# A minibinder against a bis(5'-nucleosyl)-tetraphosphatase

The target was a symmetrical bis(5'-nucleosyl)-tetraphosphatase from Acidaminococcaceae: MTIDEMKKMLEAALKYKRYTHSLAVYDTARELAKYHDADLEKVSVAALLHDCGREIPIKSNLDKAKEVGITIDFIEANQPILLHAKLGAYLAKHKYGVTDEEVLTAIAQHSTGAPQMSKTAMIVYLADLLEPSRGFFGIDEMRVLAKKDLEKTMVKAYALTIKYLLDQNLLIHPDCIYGLNELQVKFKNAAKSLR

The starting design was an 89-residue minibinder: SNMSKMGKKEYERKDKLLGMVLEIEADLHEVAMPAPDSESGIETIKEGFKLLKDYFGIDVPEQDDNKKQALALIKVLQELKAELQEELS

Structure prediction before any mutation:
Amino acid sequence: MTIDEMKKMLEAALKYKRYTHSLAVYDTARELAKYHDADLEKVSVAALLHDCGREIPIKSNLDKAKEVGITIDFIEANQPILLHAKLGAYLAKHKYGVTDEEVLTAIAQHSTGAPQMSKTAMIVYLADLLEPSRGFFGIDEMRVLAKKDLEKTMVKAYALTIKYLLDQNLLIHPDCIYGLNELQVKFKNAAKSLR
Amino acid sequence: SNMSKMGKKEYERKDKLLGMVLEIEADLHEVAMPAPDSESGIETIKEGFKLLKDYFGIDVPEQDDNKKQALALIKVLQELKAELQEELS
Repeated sequence: MTIDEMKKMLEAALKYKRYTHSLAVYDTARELAKYHDADLEKVSVAALLHDCGREIPIKSNLDKAKEVGITIDFIEANQPILLHAKLGAYLAKHKYGVTDEEVLTAIAQHSTGAPQMSKTAMIVYLADLLEPSRGFFGIDEMRVLAKKDLEKTMVKAYALTIKYLLDQNLLIHPDCIYGLNELQVKFKNAAKSLR
Repeated sequence: SNMSKMGKKEYERKDKLLGMVLEIEADLHEVAMPAPDSESGIETIKEGFKLLKDYFGIDVPEQDDNKKQALALIKVLQELKAELQEELS
């Protein structure tokens, strides 16, 4: 399936605001891919389809996940919006014909992050946070850092997200903590190697 | 679920309202957490005001910035979500 065919299907399936956001993430992710010598085709498909699971109404996420055999963890059961990422990977495979497991994994991980994210997965995660319609204090500095160092940017993105969740007394999915801590340990070990 | 506590038509109405609350709250978190000033964020804030006024009769005070406005709307929507989830369970 071509990118143009995927765009047409996605436009028909998503509300206008979600479709416009998906196009902005697609453009941003492709730019980041060039800075990092990432696989442009994988990044393009994963970014375009990252939110395709939003076709499914949030109130239906739990039932749909059960119907198609997606494992639901404790946090996802109590915050069904998080399942849009796994449901998006399911739809990318079964509706959009995506067969590449790196692309499917990037879609599945884009809401919470994870340990051992691929370059594709990190680019899609960061493009979702940094696309031009987004605005937060320090975003321009983070956009510059993202073009230089995906993993350092991921640490800042995790910190921003975790701080917001704590401030709002919202549930924190453990994958964002595992992802953050993996990178923190990696940076600690790299500092020791330079000594 | 407590289906015996309300009629089928009222259950369906509250279930539809819960769906609307869930979608708008999720979108408002995107406005609040990478805050603010996009046209999409302003449109989502307007949707929140409209849902609360038209379907619940609630007027949320205006705030001076979009992040604060999104957070104020989220607080009310979370209370309504909890009530609807309890009634529909």

The target site combined a basic cluster (Lys17, Arg18, Arg54, Arg134), a patch around Ile58, Lys59 and Ile81, and a largely hydrophobic surface around Phe136, Leu160 and Tyr164. The binder faced it mainly with helix 1, joined by the following loop and parts of helices 2 and 3. All structures and binding effects here were computed, and none was measured.

## The charged face of helix 1

The binder change Glu23→Leu was predicted to be harmless, but was not kept. Glutamate had formed a salt bridge with target Arg54, packed against Ile58 and hydrogen-bonded to its backbone. Leucine rested against target Lys15 instead, and binder Asp27 also lost its bridge to Arg54.

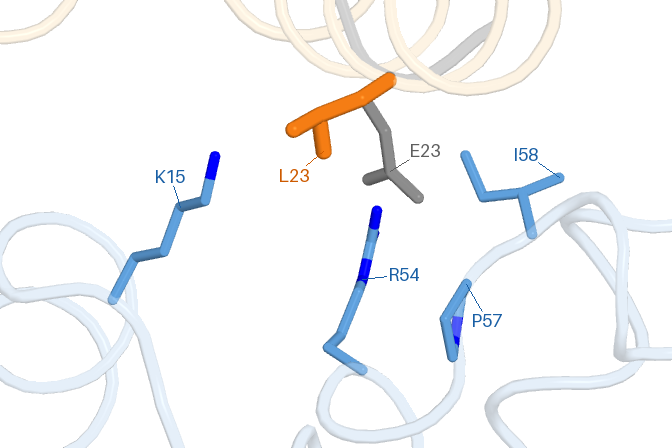
Binder Glu23→Leu near target Lys15, Arg54 and Ile58, with the old side chain in gray, the new one in orange and target residues in blue. Each close-up shows one of several predicted models, with close polar atoms joined by dashes; the text counts only contacts that most of the models share.

Asp15→Glu was predicted to be very helpful, and this mutant became the best design so far. Both acids paired with target Lys59. Farther along, binder Met33 gained contact with target Leu160 and binder Ala35 with Arg134, while binder Glu30 lost its bridge to Arg54. The longer side chain may have let the helix settle differently, but the contacts did not clearly explain so large a gain.

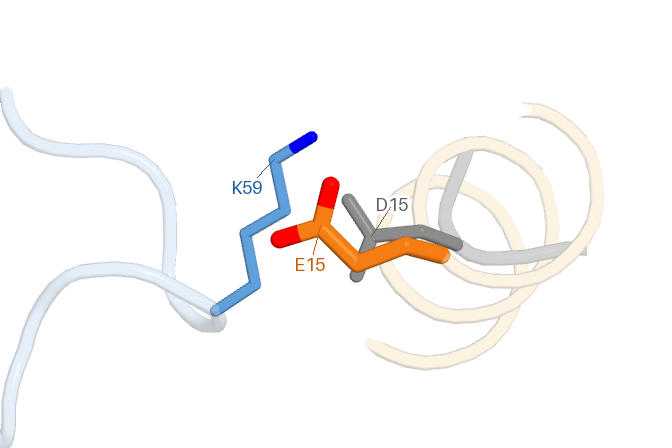
Binder Asp15→Glu beside target Lys59.

Glu30→Ile was predicted to be harmless and was set aside. Isoleucine only grazed target Arg18 and Arg134, with which glutamate had formed salt bridges, and binder Asp27 lost Arg18 too. Glutamate had also lain near target Asp51, so relief from repulsion may have offset these losses.

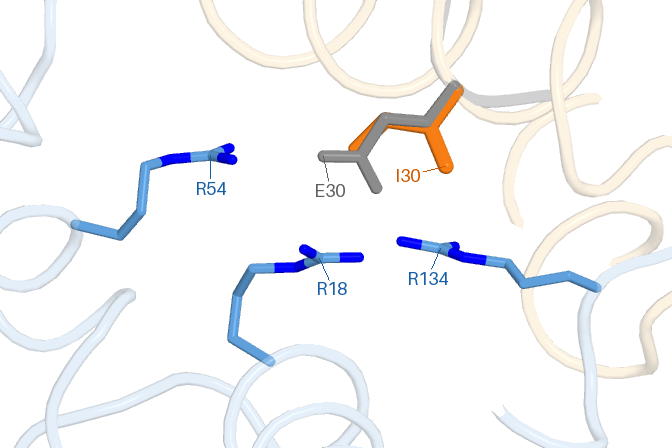
Binder Glu30→Ile with target Arg18, Arg54 and Arg134.

## The Tyr164 surface and the basic cluster

Met33→Phe was predicted to be helpful and was carried forward. Methionine had packed against target Leu160 and Tyr164. Phenylalanine kept both and reached Leu129 and Phe136, suggesting that a broad, rigid ring covered this hydrophobic surface better than a flexible chain.

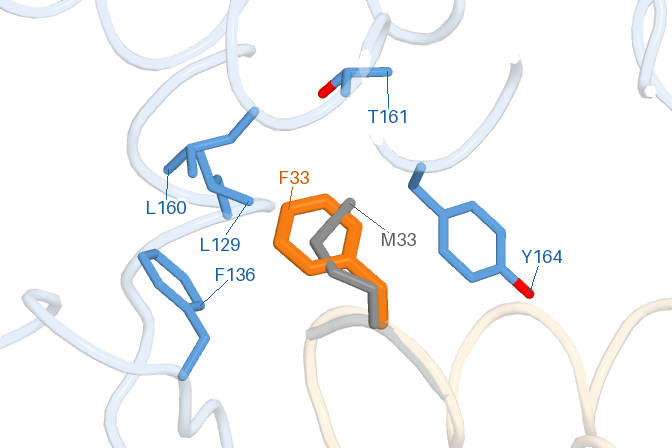
Binder Met33→Phe among target Leu129, Phe136, Leu160 and Tyr164.

Asp27→Ile was predicted to be very harmful and was discarded. Aspartate had bridged target Lys17, Arg18 and Arg54, whereas isoleucine merely brushed Arg18. Binder Glu30 picked up Arg54, but binder Glu23, Ser38 and Thr44 each lost a contact. A hydrophobic group probably suited this concentration of positive charge poorly.

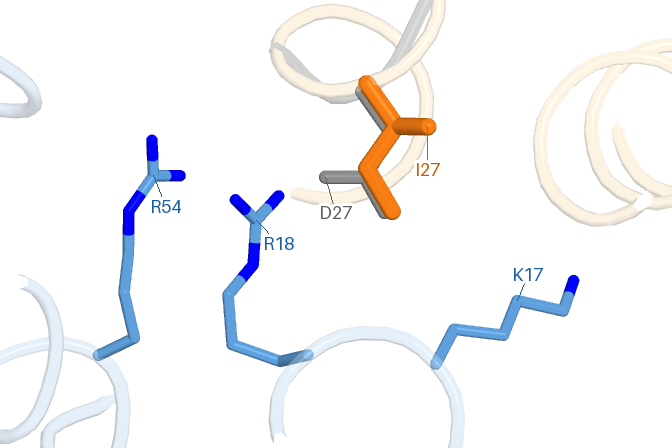
Binder Asp27→Ile facing target Lys17, Arg18 and Arg54.

On helix 3, Leu71→Ser was predicted to be harmful, so leucine stayed. It had packed against target Gln168, which the short, polar serine hardly reached. This peripheral contact may have helped steady the binder.

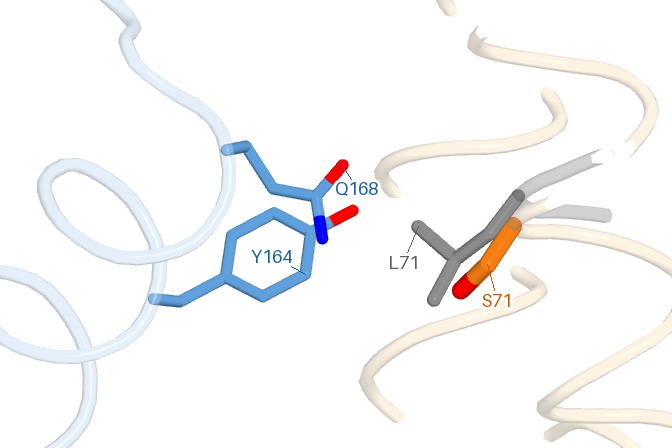
Binder Leu71→Ser near target Tyr164 and Gln168.

## The Ile58 and Lys59 patch

Glu23→Leu, now made in the design carrying Glu15 and Phe33, was predicted to be harmful and was dropped. As before, leucine traded target Arg54 and Ile58 for Lys15, and binder Asp27 lost Arg54. The contacts did not explain the different outcome, but a change tolerated in one design evidently need not be tolerated in another.

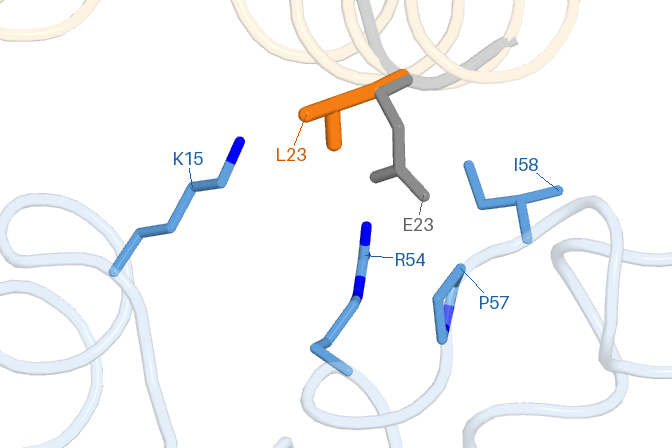
Binder Glu23→Leu with target Lys15, Arg54 and Ile58.

Glu15→Asn was predicted to be harmless and was not adopted. By this stage glutamate made only a glancing contact with target Lys59, as did asparagine. This argued against the Lys59 salt bridge as the source of the earlier gain.

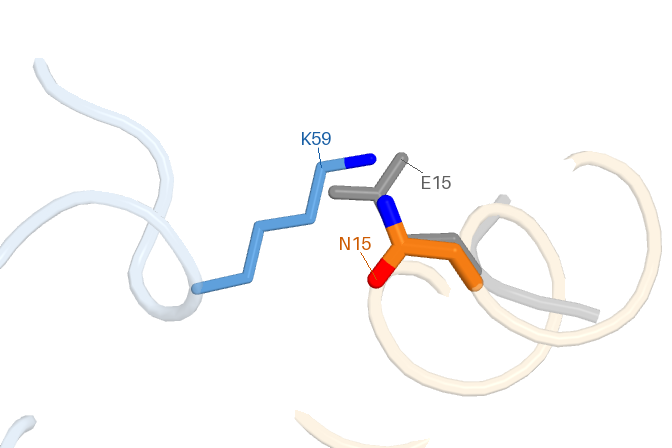
Binder Glu15→Asn beside target Lys59.

## The end of helix 1

Phe33→Trp was predicted to be harmless, and phenylalanine was retained. Tryptophan kept target Leu129, Phe136, Leu160 and Tyr164 and added Thr161. The surface seemed to have room for a larger ring without rewarding it.

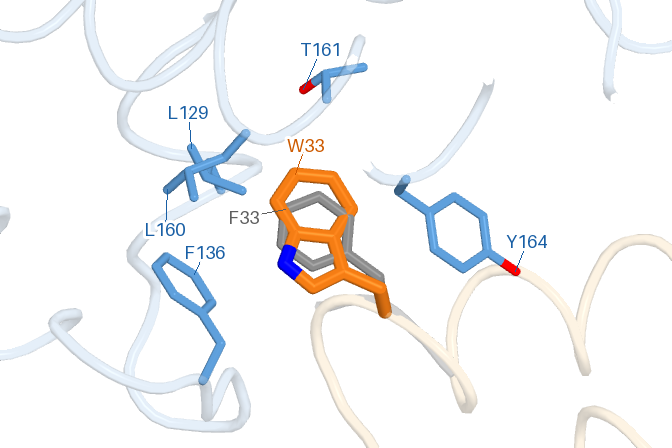
Binder Phe33→Trp among target Leu129, Phe136, Leu160, Thr161 and Tyr164.

Pro34→Lys was predicted to be helpful, making this mutant the best design so far. Like proline, lysine packed against target Leu129 and Arg134 and formed a backbone hydrogen bond with Gly135. It gave up Phe136 and added a salt bridge to Asp128, though its charge lay close to that of Arg134.

Elsewhere, binder Phe33 exchanged target Leu129 and Phe136 for Thr161, and target Lys17 lost binder Asp27 but gained Glu43. This mutant alone could not separate the value of adding lysine from that of removing proline.

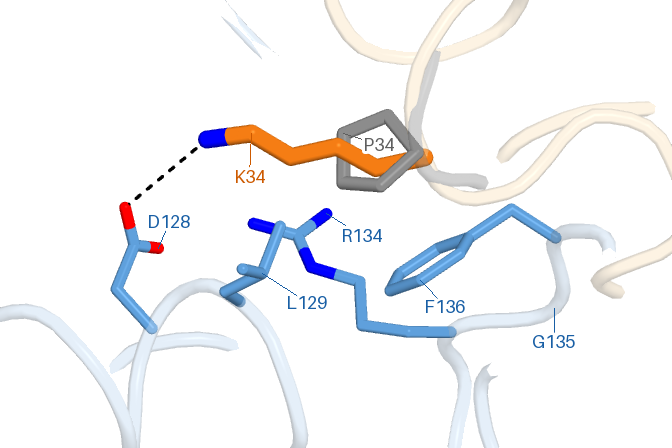
Binder Pro34→Lys with target Asp128, Leu129, Arg134, Gly135 and Phe136.

## Helix 2 and target Lys17

Glu43→Val was predicted to be harmless and was left out. Glutamate had leaned on target Lys17, while valine made no lasting target contact. Binder Ser40 also lost Lys17, but binder Asp27 regained its bridge to it, perhaps compensating.

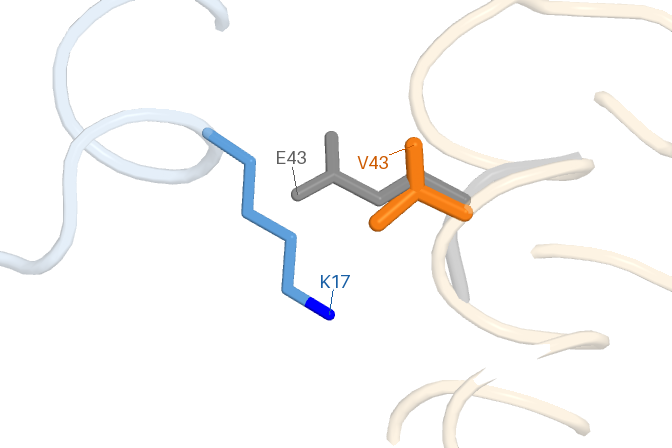
Binder Glu43→Val near target Lys17.

Ser40→Ala, also predicted to be harmless, was not taken forward. Both small side chains packed against target Lys17, so the hydroxyl appeared dispensable.

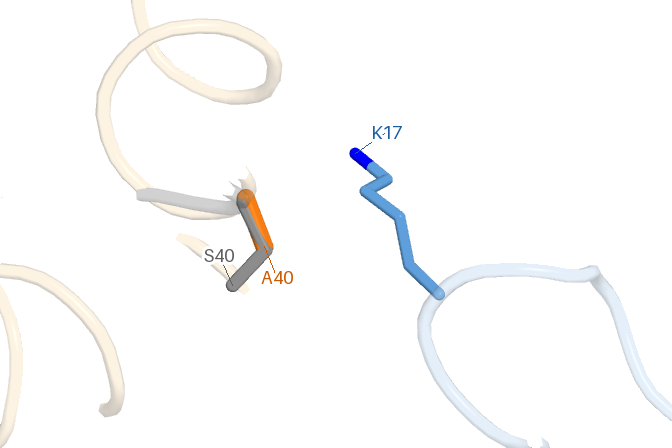
Binder Ser40→Ala beside target Lys17.

## Along the central helix

Lys34→Ala was predicted to be harmless, and lysine remained. Alanine lost the bridge to target Asp128 and the packing on Leu129 and Arg134, keeping only the backbone bond to Gly135, while binder Phe33 recovered Leu129. The earlier gain may therefore have come from removing proline, which constrains the backbone and fits poorly at the end of a helix.

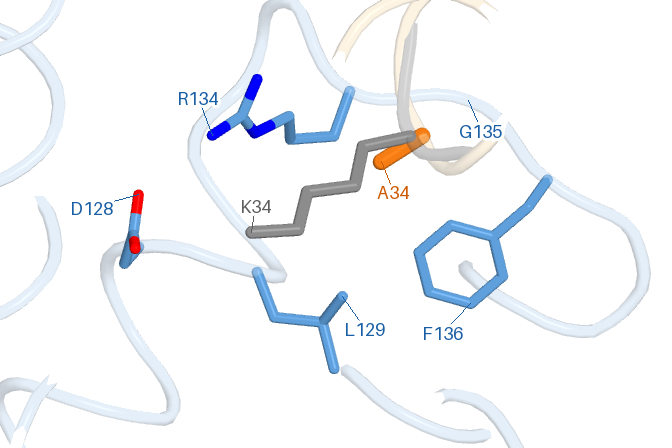
Binder Lys34→Ala with target Asp128, Leu129, Arg134 and Gly135.

Ala26→Asp was predicted to be harmless and was not kept. Aspartate preserved alanine's contact with target Ile81, added Ile58 and bridged Arg54. However, binder Glu23 and Asp27 both lost Arg54, so the new acid seemed only to take over an existing partner.

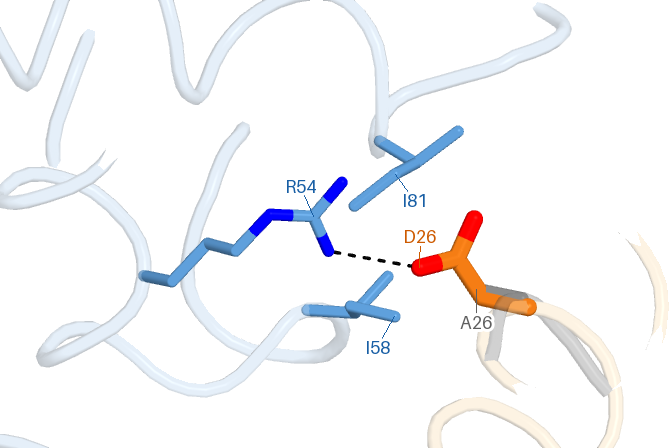
Binder Ala26→Asp with target Arg54, Ile58 and Ile81.

Lys34→Ile was predicted to be harmless and did not replace the best design so far. Isoleucine gave up target Asp128, kept Leu129, Arg134 and the Gly135 backbone bond, and added Phe136. Charged, small and branched residues had now performed alike here, again pointing to proline's removal.

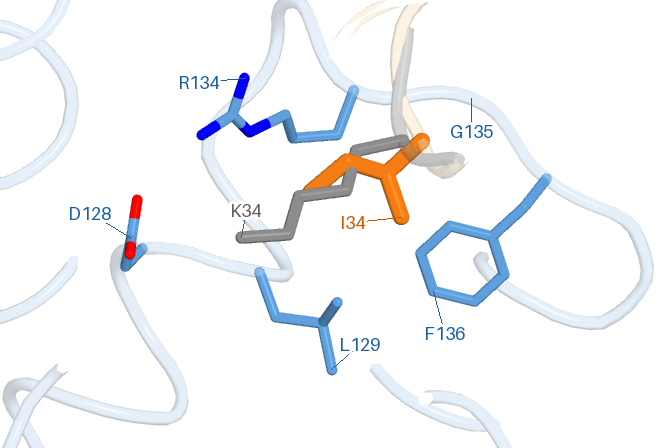
Binder Lys34→Ile with target Asp128, Leu129, Arg134, Gly135 and Phe136.

Asp27→Glu was predicted to be harmless, and aspartate stayed. Glutamate lost the bridges to target Arg18 and Arg54, only skimming Arg18, and binder Glu23 lost Arg54. Isoleucine had broken such bridges too, at great cost, so keeping negative charge near the cluster may have mattered more than exact pairing.

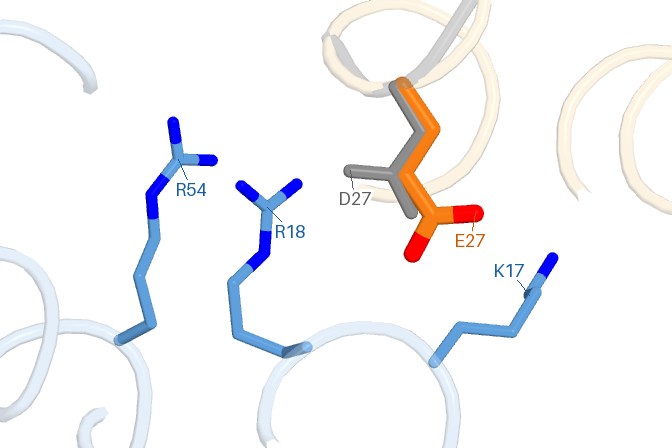
Binder Asp27→Glu facing target Lys17, Arg18 and Arg54.

Ala32→Ile was predicted to be harmful and was rejected. Both residues packed against target Tyr164, but binder Leu71 lost its contact with Gln168. The branched side chain may have pushed this edge away, weakening the same contact as Leu71→Ser had.

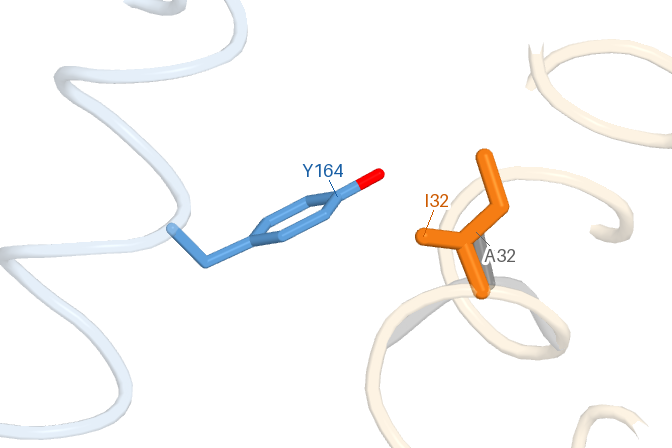
Binder Ala32→Ile against target Tyr164.

## What the target wants from a binder

The best design overall carried Asp15→Glu, Met33→Phe and Pro34→Lys. Its modelled interface was confident, and it was predicted to be far better than the start: SNMSKMGKKEYERKEKLLGMVLEIEADLHEVAFKAPDSESGIETIKEGFKLLKDYFGIDVPEQDDNKKQALALIKVLQELKAELQEELS

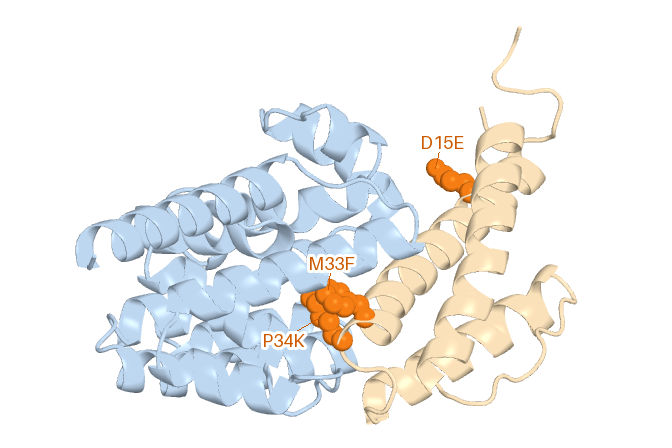
The final complex, with the target in pale blue, the binder in pale orange and side chains that differ from the start as orange spheres.

The predictions favored a helix that offered acids to the target's basic cluster and an aromatic ring to its hydrophobic surface. On the binder, that meant Asp or Glu at 27, glutamate at 23 near target Arg54 and Ile58, and Phe or Trp at 33 against target Leu160 and Tyr164. Small alanine at 32 and leucine at 71 were preferred beside target Tyr164 and Gln168.

At binder position 15, Glu or Asn was favored over Asp, for unclear reasons. Position 34 accepted Lys, Ala or Ile, all keeping the backbone bond to target Gly135. Positions 26, 30, 40 and 43 tolerated the single alternative tried at each.

The predictions argued against hydrophobic replacements at binder positions 27 and, in the improved design, 23, and against branched bulk at 32, serine at 71 and proline at 34. An added salt bridge offered no predicted benefit when it merely took a partner from neighbouring acids.